The target is a bacterial SIS domain-containing protein.

Target sequence: MVDFPIVNFAENDFASDSNQLILYLLIFKLLNKNGDFPNYEAFASQLEVLPEKLIEAKEQFEVKAEAFALAYKDEPYHMVVGSGNTWGRAYSYAMCVLEEMQWIKTKSIHAAEFFHGTLELVEEDTSMILLKGEDETRRLMERVERFAEQYTKKLTVIDTREYKLEGISEKFRKYLSPIIISTLLQRISVHLEDKRNHSLDTRRYYRTVPY

Starting minibinder sequence: MIPPIDIDVNLGDVTSDDEFEAEMIKPVARVLDEIFDILDDDDGEVTIYMFTITLSNEKLNREEKVILIFVRSEDSDRWDVYVYIYERDLDDDQ

Folding the sequences together gives this model.
């Protein structure tokens, strides 16, 4: 039996598609060896088609990603909401892309905590980005969505269920929400870089000055 | 106890980062199967295995390294697994 402790390096690259795919294969292989995931061979086999299906998801999202970047190119603040397995993506996108690469102020928040104070920050002109995944916490995102639909005009919902991923069994979909979200958010990053004329590589301080 | 085991995976004719990610799945799954076969065949003599998986493509000048360290548990016939993924910024990949 193999236990799986993960040691993250002090790198900002958790969201790399290759790293995510490697970790999926490793984690699920480990679970399979322990008898906790008997469907590993089917899962691993279906992952072989996933990169092609993620390209199709990017193509499907492209118009919306460009429209977002155009509409929000001058937006000074985004609240990014995730839950369960999309929380890490909300956290990392807000910090590493919007703040670090684009110099836009953000707040990331888990849907389970949103109603314990953060809701008070929402006004009619507050931009909210919701990352809806397919794990058991999806209903928490639906609650935030219903609130946001009533109280802000600037709501963006990225919902993994809108992307079919033909060849991927329904029972495996919940595990893939993070990769789908990362893939779609990358399209927003590219269009923000373009519409804001602000390179994703531009930095004031990070790895350019001592601290 | 034993020297690190290096596993090189050359991804051949890929022309984009998306293709790299698509083409790595099957080889990585196969490599993981082989690693676990080595661990299953171990007769208790080795207390630490270290595997370095290098995924590479010359055309993209891209390289990913995954270090897996398996440490035999004192309390049971189990392995504790430590994973290190070396992913560089694309501009640091050179």
């Amino acid at each position: 039996m193999v236990d799986f402790p993960i040691v993250n390096f002090a790198e900002n690259d958790f969201a790399s598609d290759s790293n995510q795919l490697i970790l999926y294969l490793l984690i699920f292989k480990l679970l399979n060896k322990n008898g906790d995931f008997p469907n590993y061979e089917a899962f691993a086999s279906q992952l072989e088609v996933l990169p092609e299906k993620l390209i199709e998801a990017k193509e499907q999202f492209e118009v919306k990603a460009e429209a977002f970047a155009l509409a929000y190119k001058d937006e000074p603040y985004h609240m990014v909401v995730g839950s369960g397995n999309t929380w890490g993506r909300a956290y990392s996108y807000a910090m590493c892309v919007l703040e670090e690469m684009q110099w836009i102020k953000t707040k990331s928040i888990h849907a389970a905590e949103f109603f314990h104070g953060t809701l008070e920050l929402v006004e009619e002109d507050t931009s909210m980005i919701l990352l809806k995944g397919e794990d058991e916490t999806r209903r928490l995102m639906e609650r935030v969505e219903r609130f946001a639909e009533q109280y802000t005009k600037k709501l963006t919902v990225i919902d993994t269920r809108e992307y079919k991923l033909e060849g991927i069994s329904e029972k495996f979909r919940k595990y893939l929400s993070p990769i789908i979200i990362s893939t779609l958010l990358q399209r927003i990053s590219v269009h923000l870089e373009d519409k804001r004329n602000h390179s994703l590589d531009t930095r004031r301080y990070y790895r350019t000055v001592p601290y | 106890m034993i020297p690190p085991i290096d596993i090189d995976v050359n991804l051949g004719d890929v022309t984009s980062d998306d293709e790299f990610e698509a083409e790595m799945i099957k080889p990585v799954a196969r490599v993981l199967d082989e690693i676990f076969d080595i661990l299953d065949d171990d007769d208790g003599e080795v207390t630490i295995y270290m595997f370095t998986i290098t995924l590479s493509n010359e055309k993209l000048n891209r390289e990913e390294k995954v270090i897996l360290i398996f440490v035999r548990s004192e309390d049971s016939d189990r392995w504790d697994v430590y994973v290190y993924i070396y992913e560089r910024d694309l501009d640091d990949d050179q």

Nothing here was measured in a lab: the structures and the binding effects are all computational predictions.

The first step changes the binder's M to L at position 24 and L to Q at position 55. M24, on helix 1, rests against the target's S18, L21 and I22, while L55, on strand 2, just grazes that same I22. The resulting design is predicted to be a looser binder than its parent, the best design so far. It has no reliable bound pose. Either change could disturb the nonpolar cover over target I22.

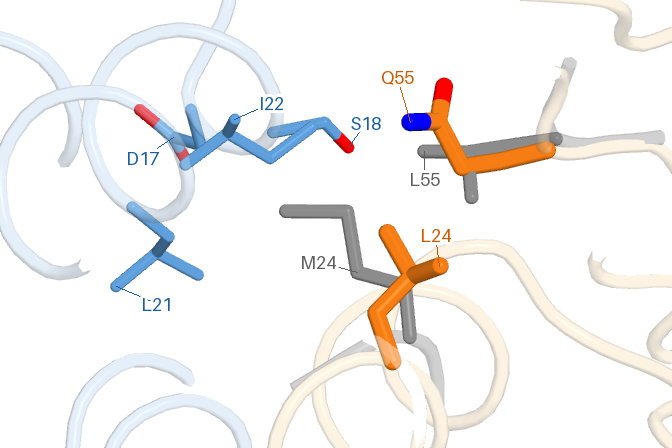
M to L at position 24 and L to Q at position 55, with old side chains gray, new ones orange, and target D17, S18, L21 and I22 blue. Here and below, any dashes link polar atoms that lie close in one sampled model; some don't hold up in repeat predictions, and the text doesn't count them.

Next comes Y to V at position 86, a strand 4 residue with no lasting target contact. What this produces is essentially unaltered predicted binding, so the parent stays. The valine makes no lasting contact either, and a salt bridge from binder R78 to target D3 disappears at no apparent cost.

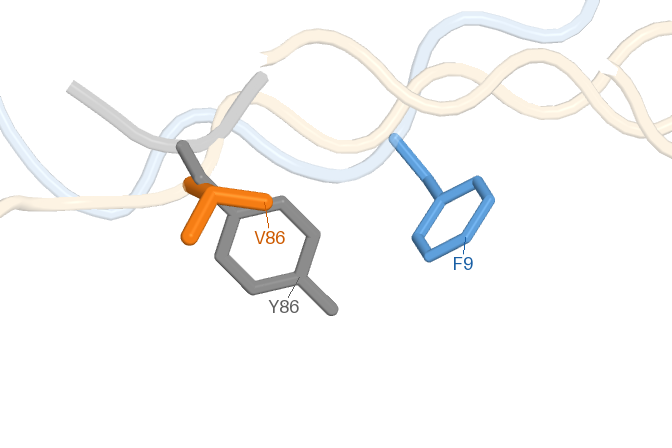
Y to V at position 86, shown with target F9.

On helix 1, A to E at position 22 is paired with M to W at position 24. The alanine lies against target P51, the methionine against target S18, L21 and I22. Relative to the parent, the pair weakens the predicted association. No convincing complex emerges. Both replacements are larger, so crowding is plausible at either site.

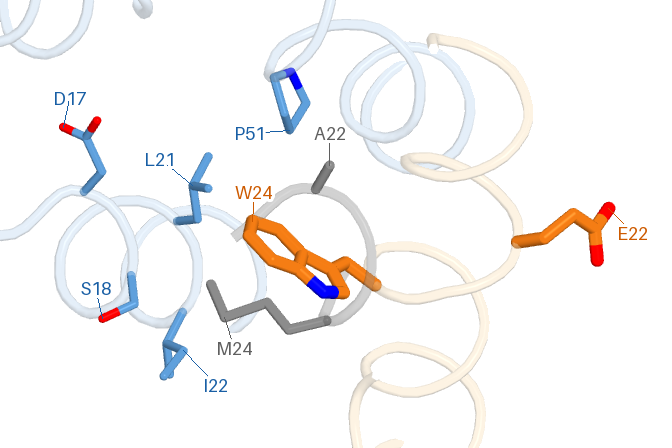
A to E at position 22 and M to W at position 24, overlaid on the parent's pose near target S18, L21, I22 and P51.

The following step combines F to Y at position 36 with V to L at position 83. Binder F36 touches target L26, K29, L30 and K33, and binder V83 also meets L26. Predicted binding goes down against the parent. The new pose is uncertain, but the patch around target L26 may lack room for an added hydroxyl or a longer side chain.

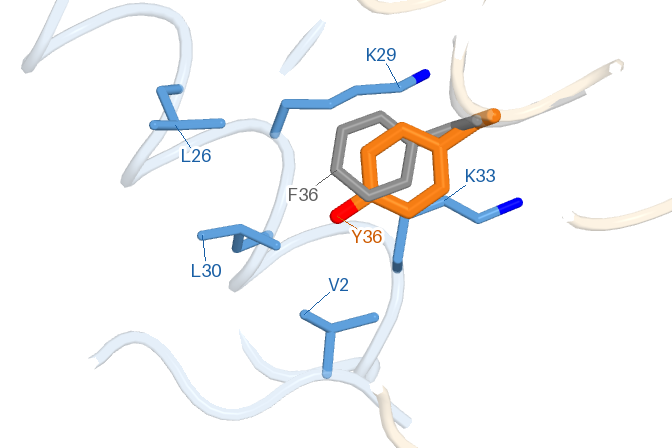
F to Y at position 36, overlaid on the parent's pose beside target L26, K29, L30 and K33.

Now L to Y at position 55 joins I to V at position 85. The leucine brushes target I22, and the isoleucine sits against target N19 and L23. After these changes, the binder is expected to hold on more loosely than the parent. Without a trustworthy pose, added bulk at one site and lost packing at the other are both possible causes.

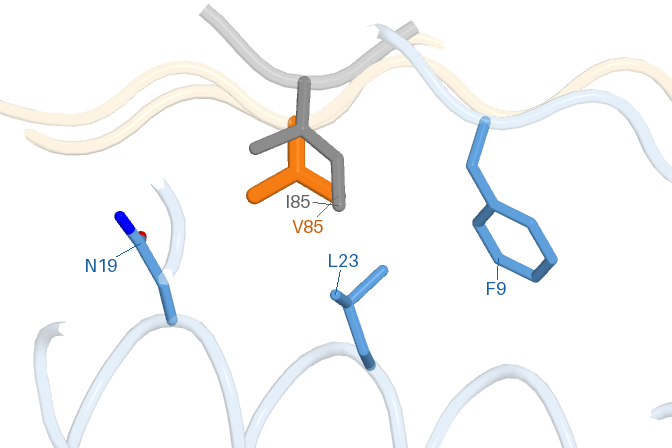
I to V at position 85, with target F9, N19 and L23.

Another step makes R to W at position 78 and I to L at position 85. The arginine, in a loop, forms a salt bridge with target D3, and the isoleucine contacts target N19 and L23. The computed comparison comes out about even, and the parent is retained. The tryptophan finds no steady partner, while the leucine meets target F14 and L23. This again suggests that the salt bridge is dispensable.

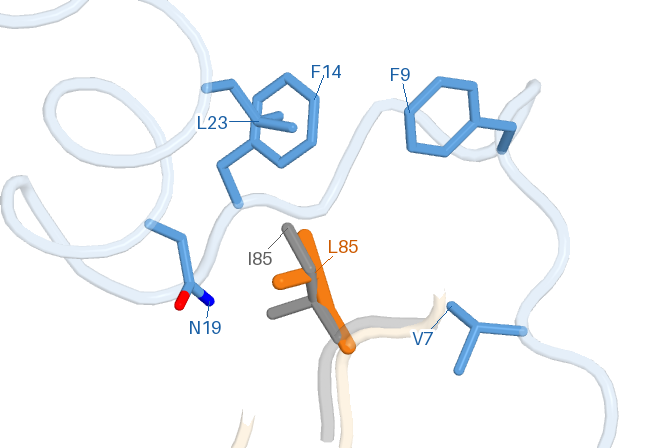
I to L at position 85, with target F14, N19 and L23 among the residues drawn.

Under evaluation next are D to E at position 80 and R to K at position 88. The aspartate sits near the target's similarly charged D3, and the arginine has no regular target contact. The result is predicted to bind about as tightly as the parent, which stays. Neither new residue engages the target. The like-charge pairing goes, but so does binder R78's salt bridge, so the effects may cancel or simply be small.

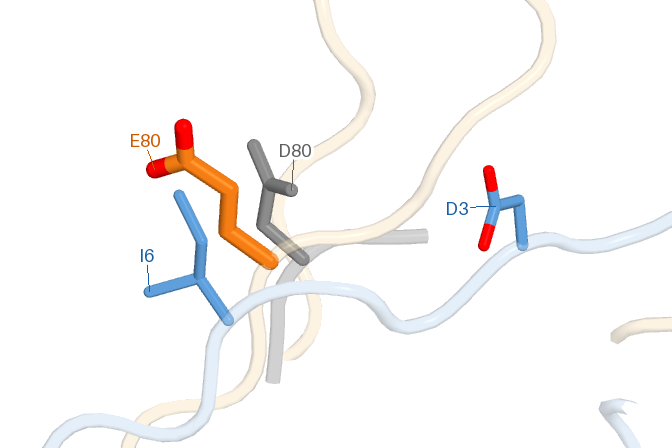
D to E at position 80, with target D3 and I6.

Then comes V to A at position 83, where the valine leans on target L26. What this produces is tighter predicted binding, and the variant becomes the parent. The alanine only skims target F9 and L26. Elsewhere, binder I85 reaches target I22, and binder Y86 reaches target S18. Binder E21 leaves the target's negative D17 and hydrogen bonds to S18, while binder R62 loses its bond there. A smaller side chain may let the surrounding interface settle better.

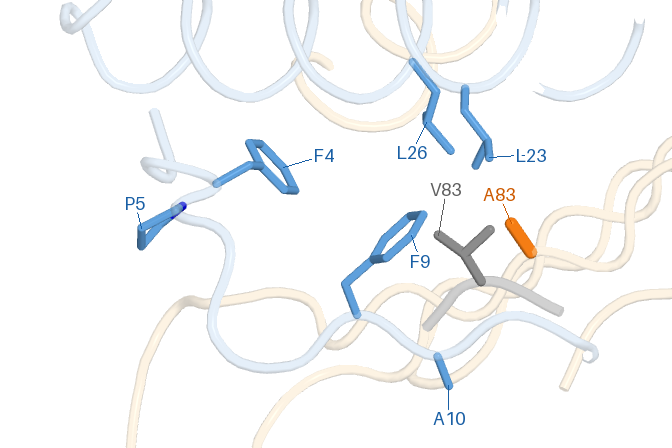
V to A at position 83, with target F9, L23 and L26 among its neighbours.

On this parent, F to Y at position 36 is tried with Y to G at position 84. The phenylalanine lies against target K29, L30 and K33, while binder Y84 has no persistent target contact. Relative to the parent, the pair greatly weakens the modelled association, leaving no dependable pose. Glycine often destabilizes strands, and a hydroxyl at position 36 may fit poorly, but the effects cannot be separated.

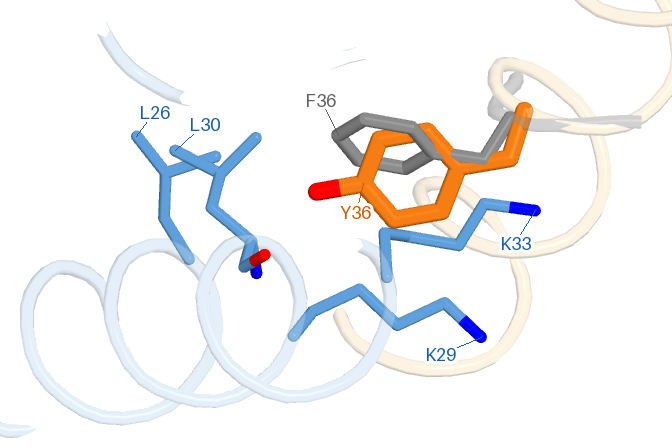
F to Y at position 36, placed on the parent's pose with target L26, K29, L30 and K33.

The next change is A to L at position 83, where the alanine lightly touches target F9 and L26. Predicted binding falls compared with the parent, and the pose is unresolved. Alanine now outranks both valine and leucine here, which suggests that space is limited.

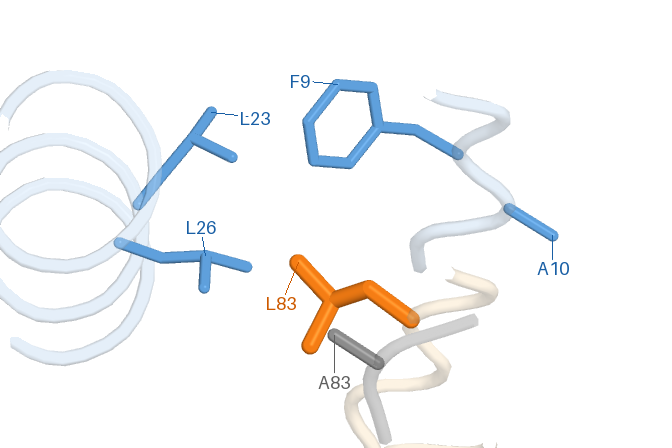
A to L at position 83, with target F9, A10, L23 and L26.

Early in helix 1, D to N at position 17 accompanies D to A at position 18. Binder D17 has no steady target partner, and D18 rests on target I55. After both changes, the binder is predicted to grip more tightly, and it becomes the parent. The asparagine remains unengaged, and the alanine keeps the I55 contact. The pose shifts, with binder R62 and E64 replacing E21 as hydrogen bond partners of target S18. Shedding negative charge may help against this acidic target, and alanine suits a nonpolar neighbour, though neither change is tested alone.

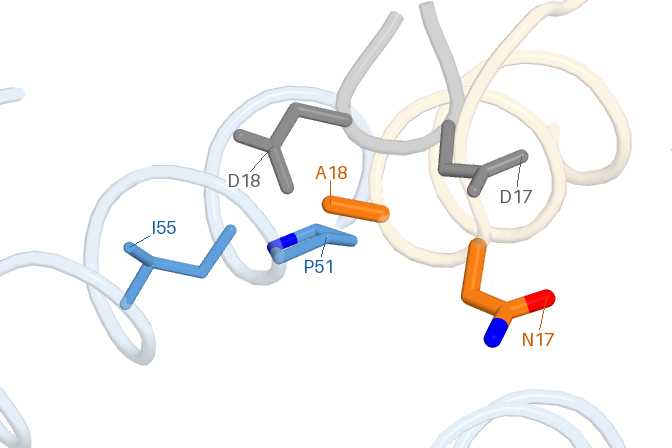
D to N at position 17 and D to A at position 18, with target P51 and I55.

The next pair is A to S at position 22 and D to S at position 91. The alanine just reaches target E48 and P51, and the aspartate sits in a loop without stable target contact. The computed comparison favors the variant, so both changes carry forward. Binder S22 hydrogen bonds to the backbone of target E48. That small polar anchor is a likely explanation, although position 91 could contribute.

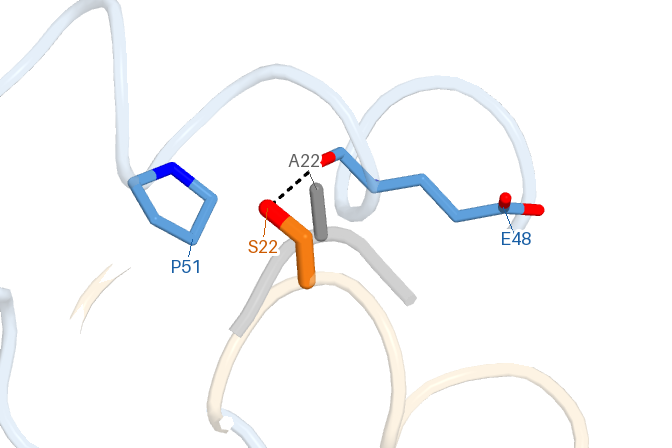
A to S at position 22, with target E48 and P51.

Now E to D at position 21 and A to R at position 29 are evaluated. The glutamate lies along target D17, S18, L21 and P51, while the alanine grazes target L25 and Y40. The result is a far looser predicted binder than the parent, with no credible pose. Aspartate may be too short to keep the glutamate's contacts, or arginine too large for its site.

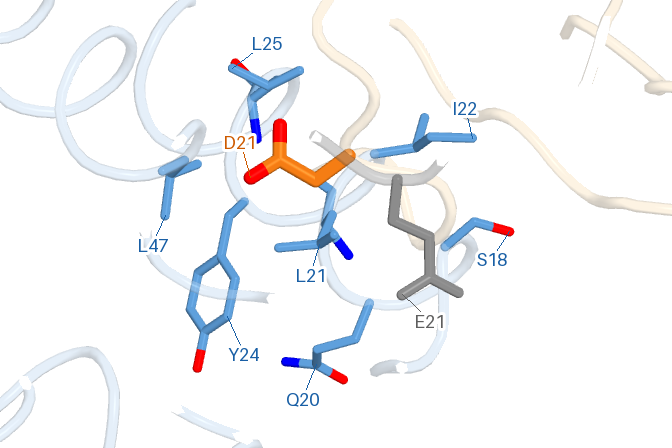
E to D at position 21, overlaid on the parent's pose near target S18, L21 and I22.

A to V at position 18 alters a residue resting on target I55. What it produces is much weaker predicted binding. The valine touches target P51 and I55, and the pose shifts, adding contacts that include a salt bridge from binder K26 to target E48. These gains do not explain the loss, though a branched valine is generally less comfortable in a helix than alanine.

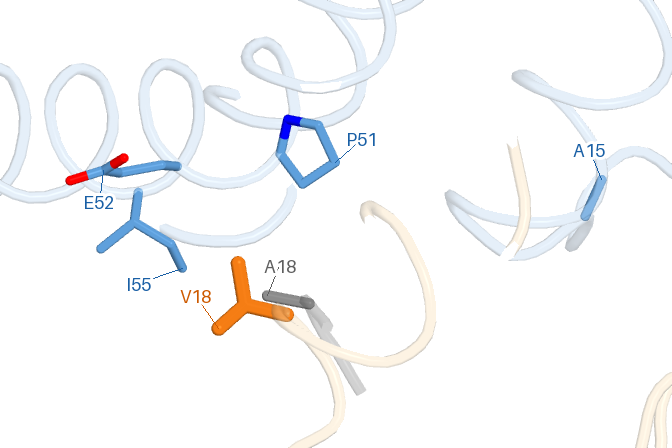
A to V at position 18, with target A15, P51, E52 and I55.

Another step couples I to L at position 25 with Y to D at position 84. The isoleucine nestles among target L21, L25, L47 and E48. In the current parent, the tyrosine hydrogen bonds to target N19 and lies against target L23 and L26. Relative to that parent, the pair sharply weakens the predicted association. No clear pose is found. Putting a charge beside leucines is probably costly, and reshaping position 25 may hurt too.

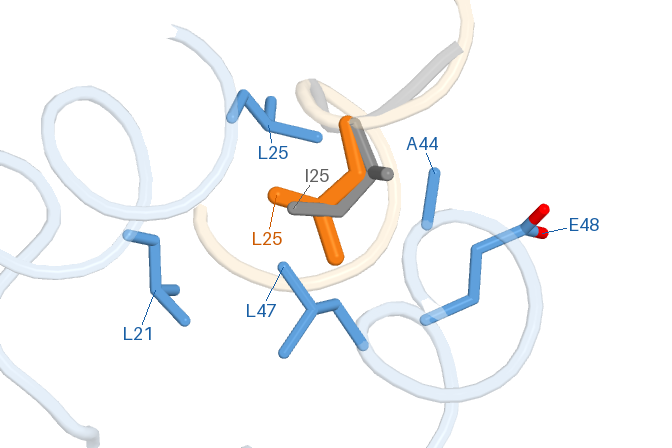
I to L at position 25, placed on the parent's pose with target L21, L25, L47 and E48.

A to R at position 29 is then tried alone, replacing the light touch on target L25 and Y40. Predicted binding is down against the parent. The arginine forms salt bridges with target E41 and E48, but the pose shifts and binder D33 ends up near the negative E41. Accommodating the long side chain may cost more than its bridges return.

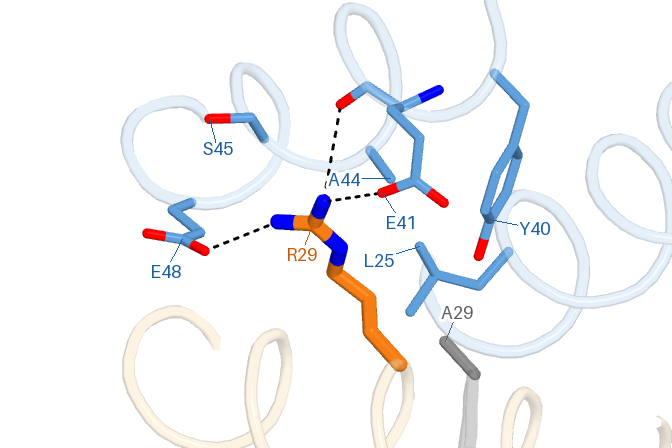
A to R at position 29, with target L25, Y40, E41, A44, S45 and E48.

On strand 4, Y to F at position 82 comes with E to Q at position 87. Neither old residue consistently touches the target in this parent. After the changes, the binder is expected to hold on more loosely. The phenylalanine stays unengaged and the glutamine hydrogen bonds to target S16, so the contacts leave the decline unexplained.

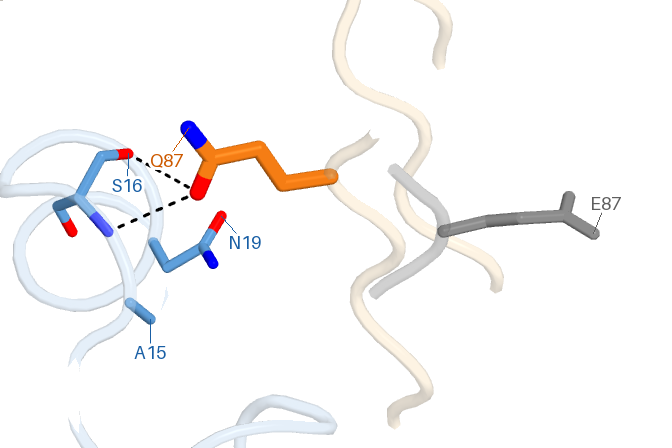
E to Q at position 87, with the parent laid onto the new pose near target A15, S16 and N19.

E to Q at position 87 is also made by itself, again replacing a glutamate with no steady target partner. The computed comparison favors the parent. The hydrogen bond to target S16 reappears, but the pose shifts and binder V81 loses contact with target L30. This change is enough to lower the prediction, perhaps because an exposed hydrogen bond is a poor trade for nonpolar packing.

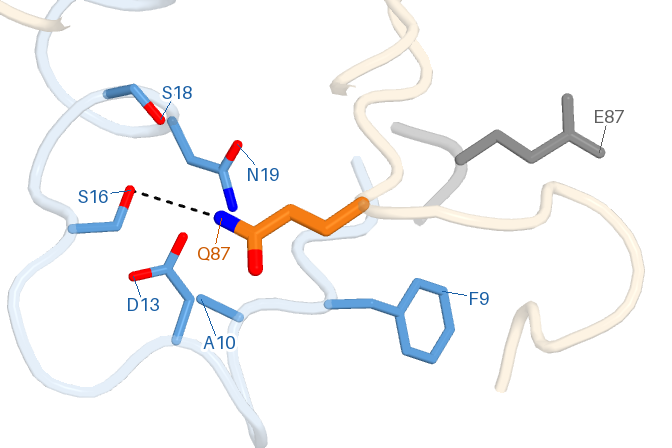
E to Q at position 87 alone, with the parent laid onto the new pose near target D13, S16, S18 and N19.

The best design overall carries D to N at position 17, D to A at 18, A to S at 22, V to A at 83 and D to S at 91. It is predicted to bind far better than the start, with a confidently modelled interface.

Final sequence: MIPPIDIDVNLGDVTSNAEFESEMIKPVARVLDEIFDILDDDDGEVTIYMFTITLSNEKLNREEKVILIFVRSEDSDRWDVYAYIYERDLSDDQ

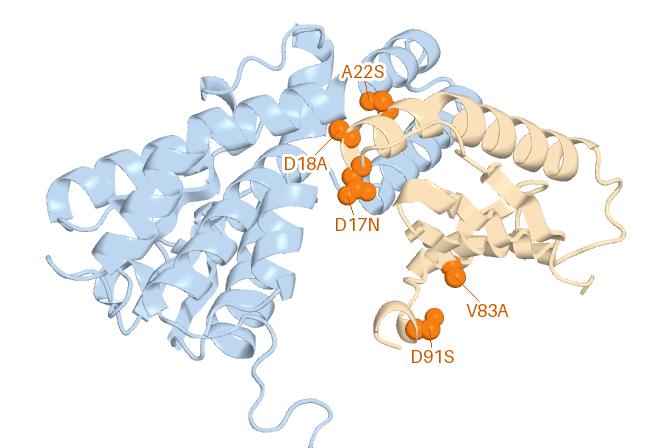
The whole final complex, with the target pale blue, the binder pale orange and side chains that differ from the start as orange spheres.

The predictions favor a binder that covers the target's nonpolar helical surface at L21, I22, L23, L25, L26 and L30. The binder does this with M24, I25, V28, L32 and F36 from helix 1, and L55, V66, V81 and Y84 from its strands. Polar contacts surround that core: binder D33 and D40 pair with target K29 and K33, while binder S22, E64 and Y84 hydrogen bond to the target's E48 backbone, S18 and N19, respectively.

Small side chains are favored at several binder sites: alanine at 18 and 83, serine at 22, and alanine over arginine at 29. Glutamate fares better than glutamine at 87. The replacements tried at 21, 24, 25, 36, 55 and 84 are also best avoided, though that evidence comes only from paired changes. Above all, the predictions favor preserving the overall fit, since several variants gain a salt bridge or hydrogen bond and still rank below their parent.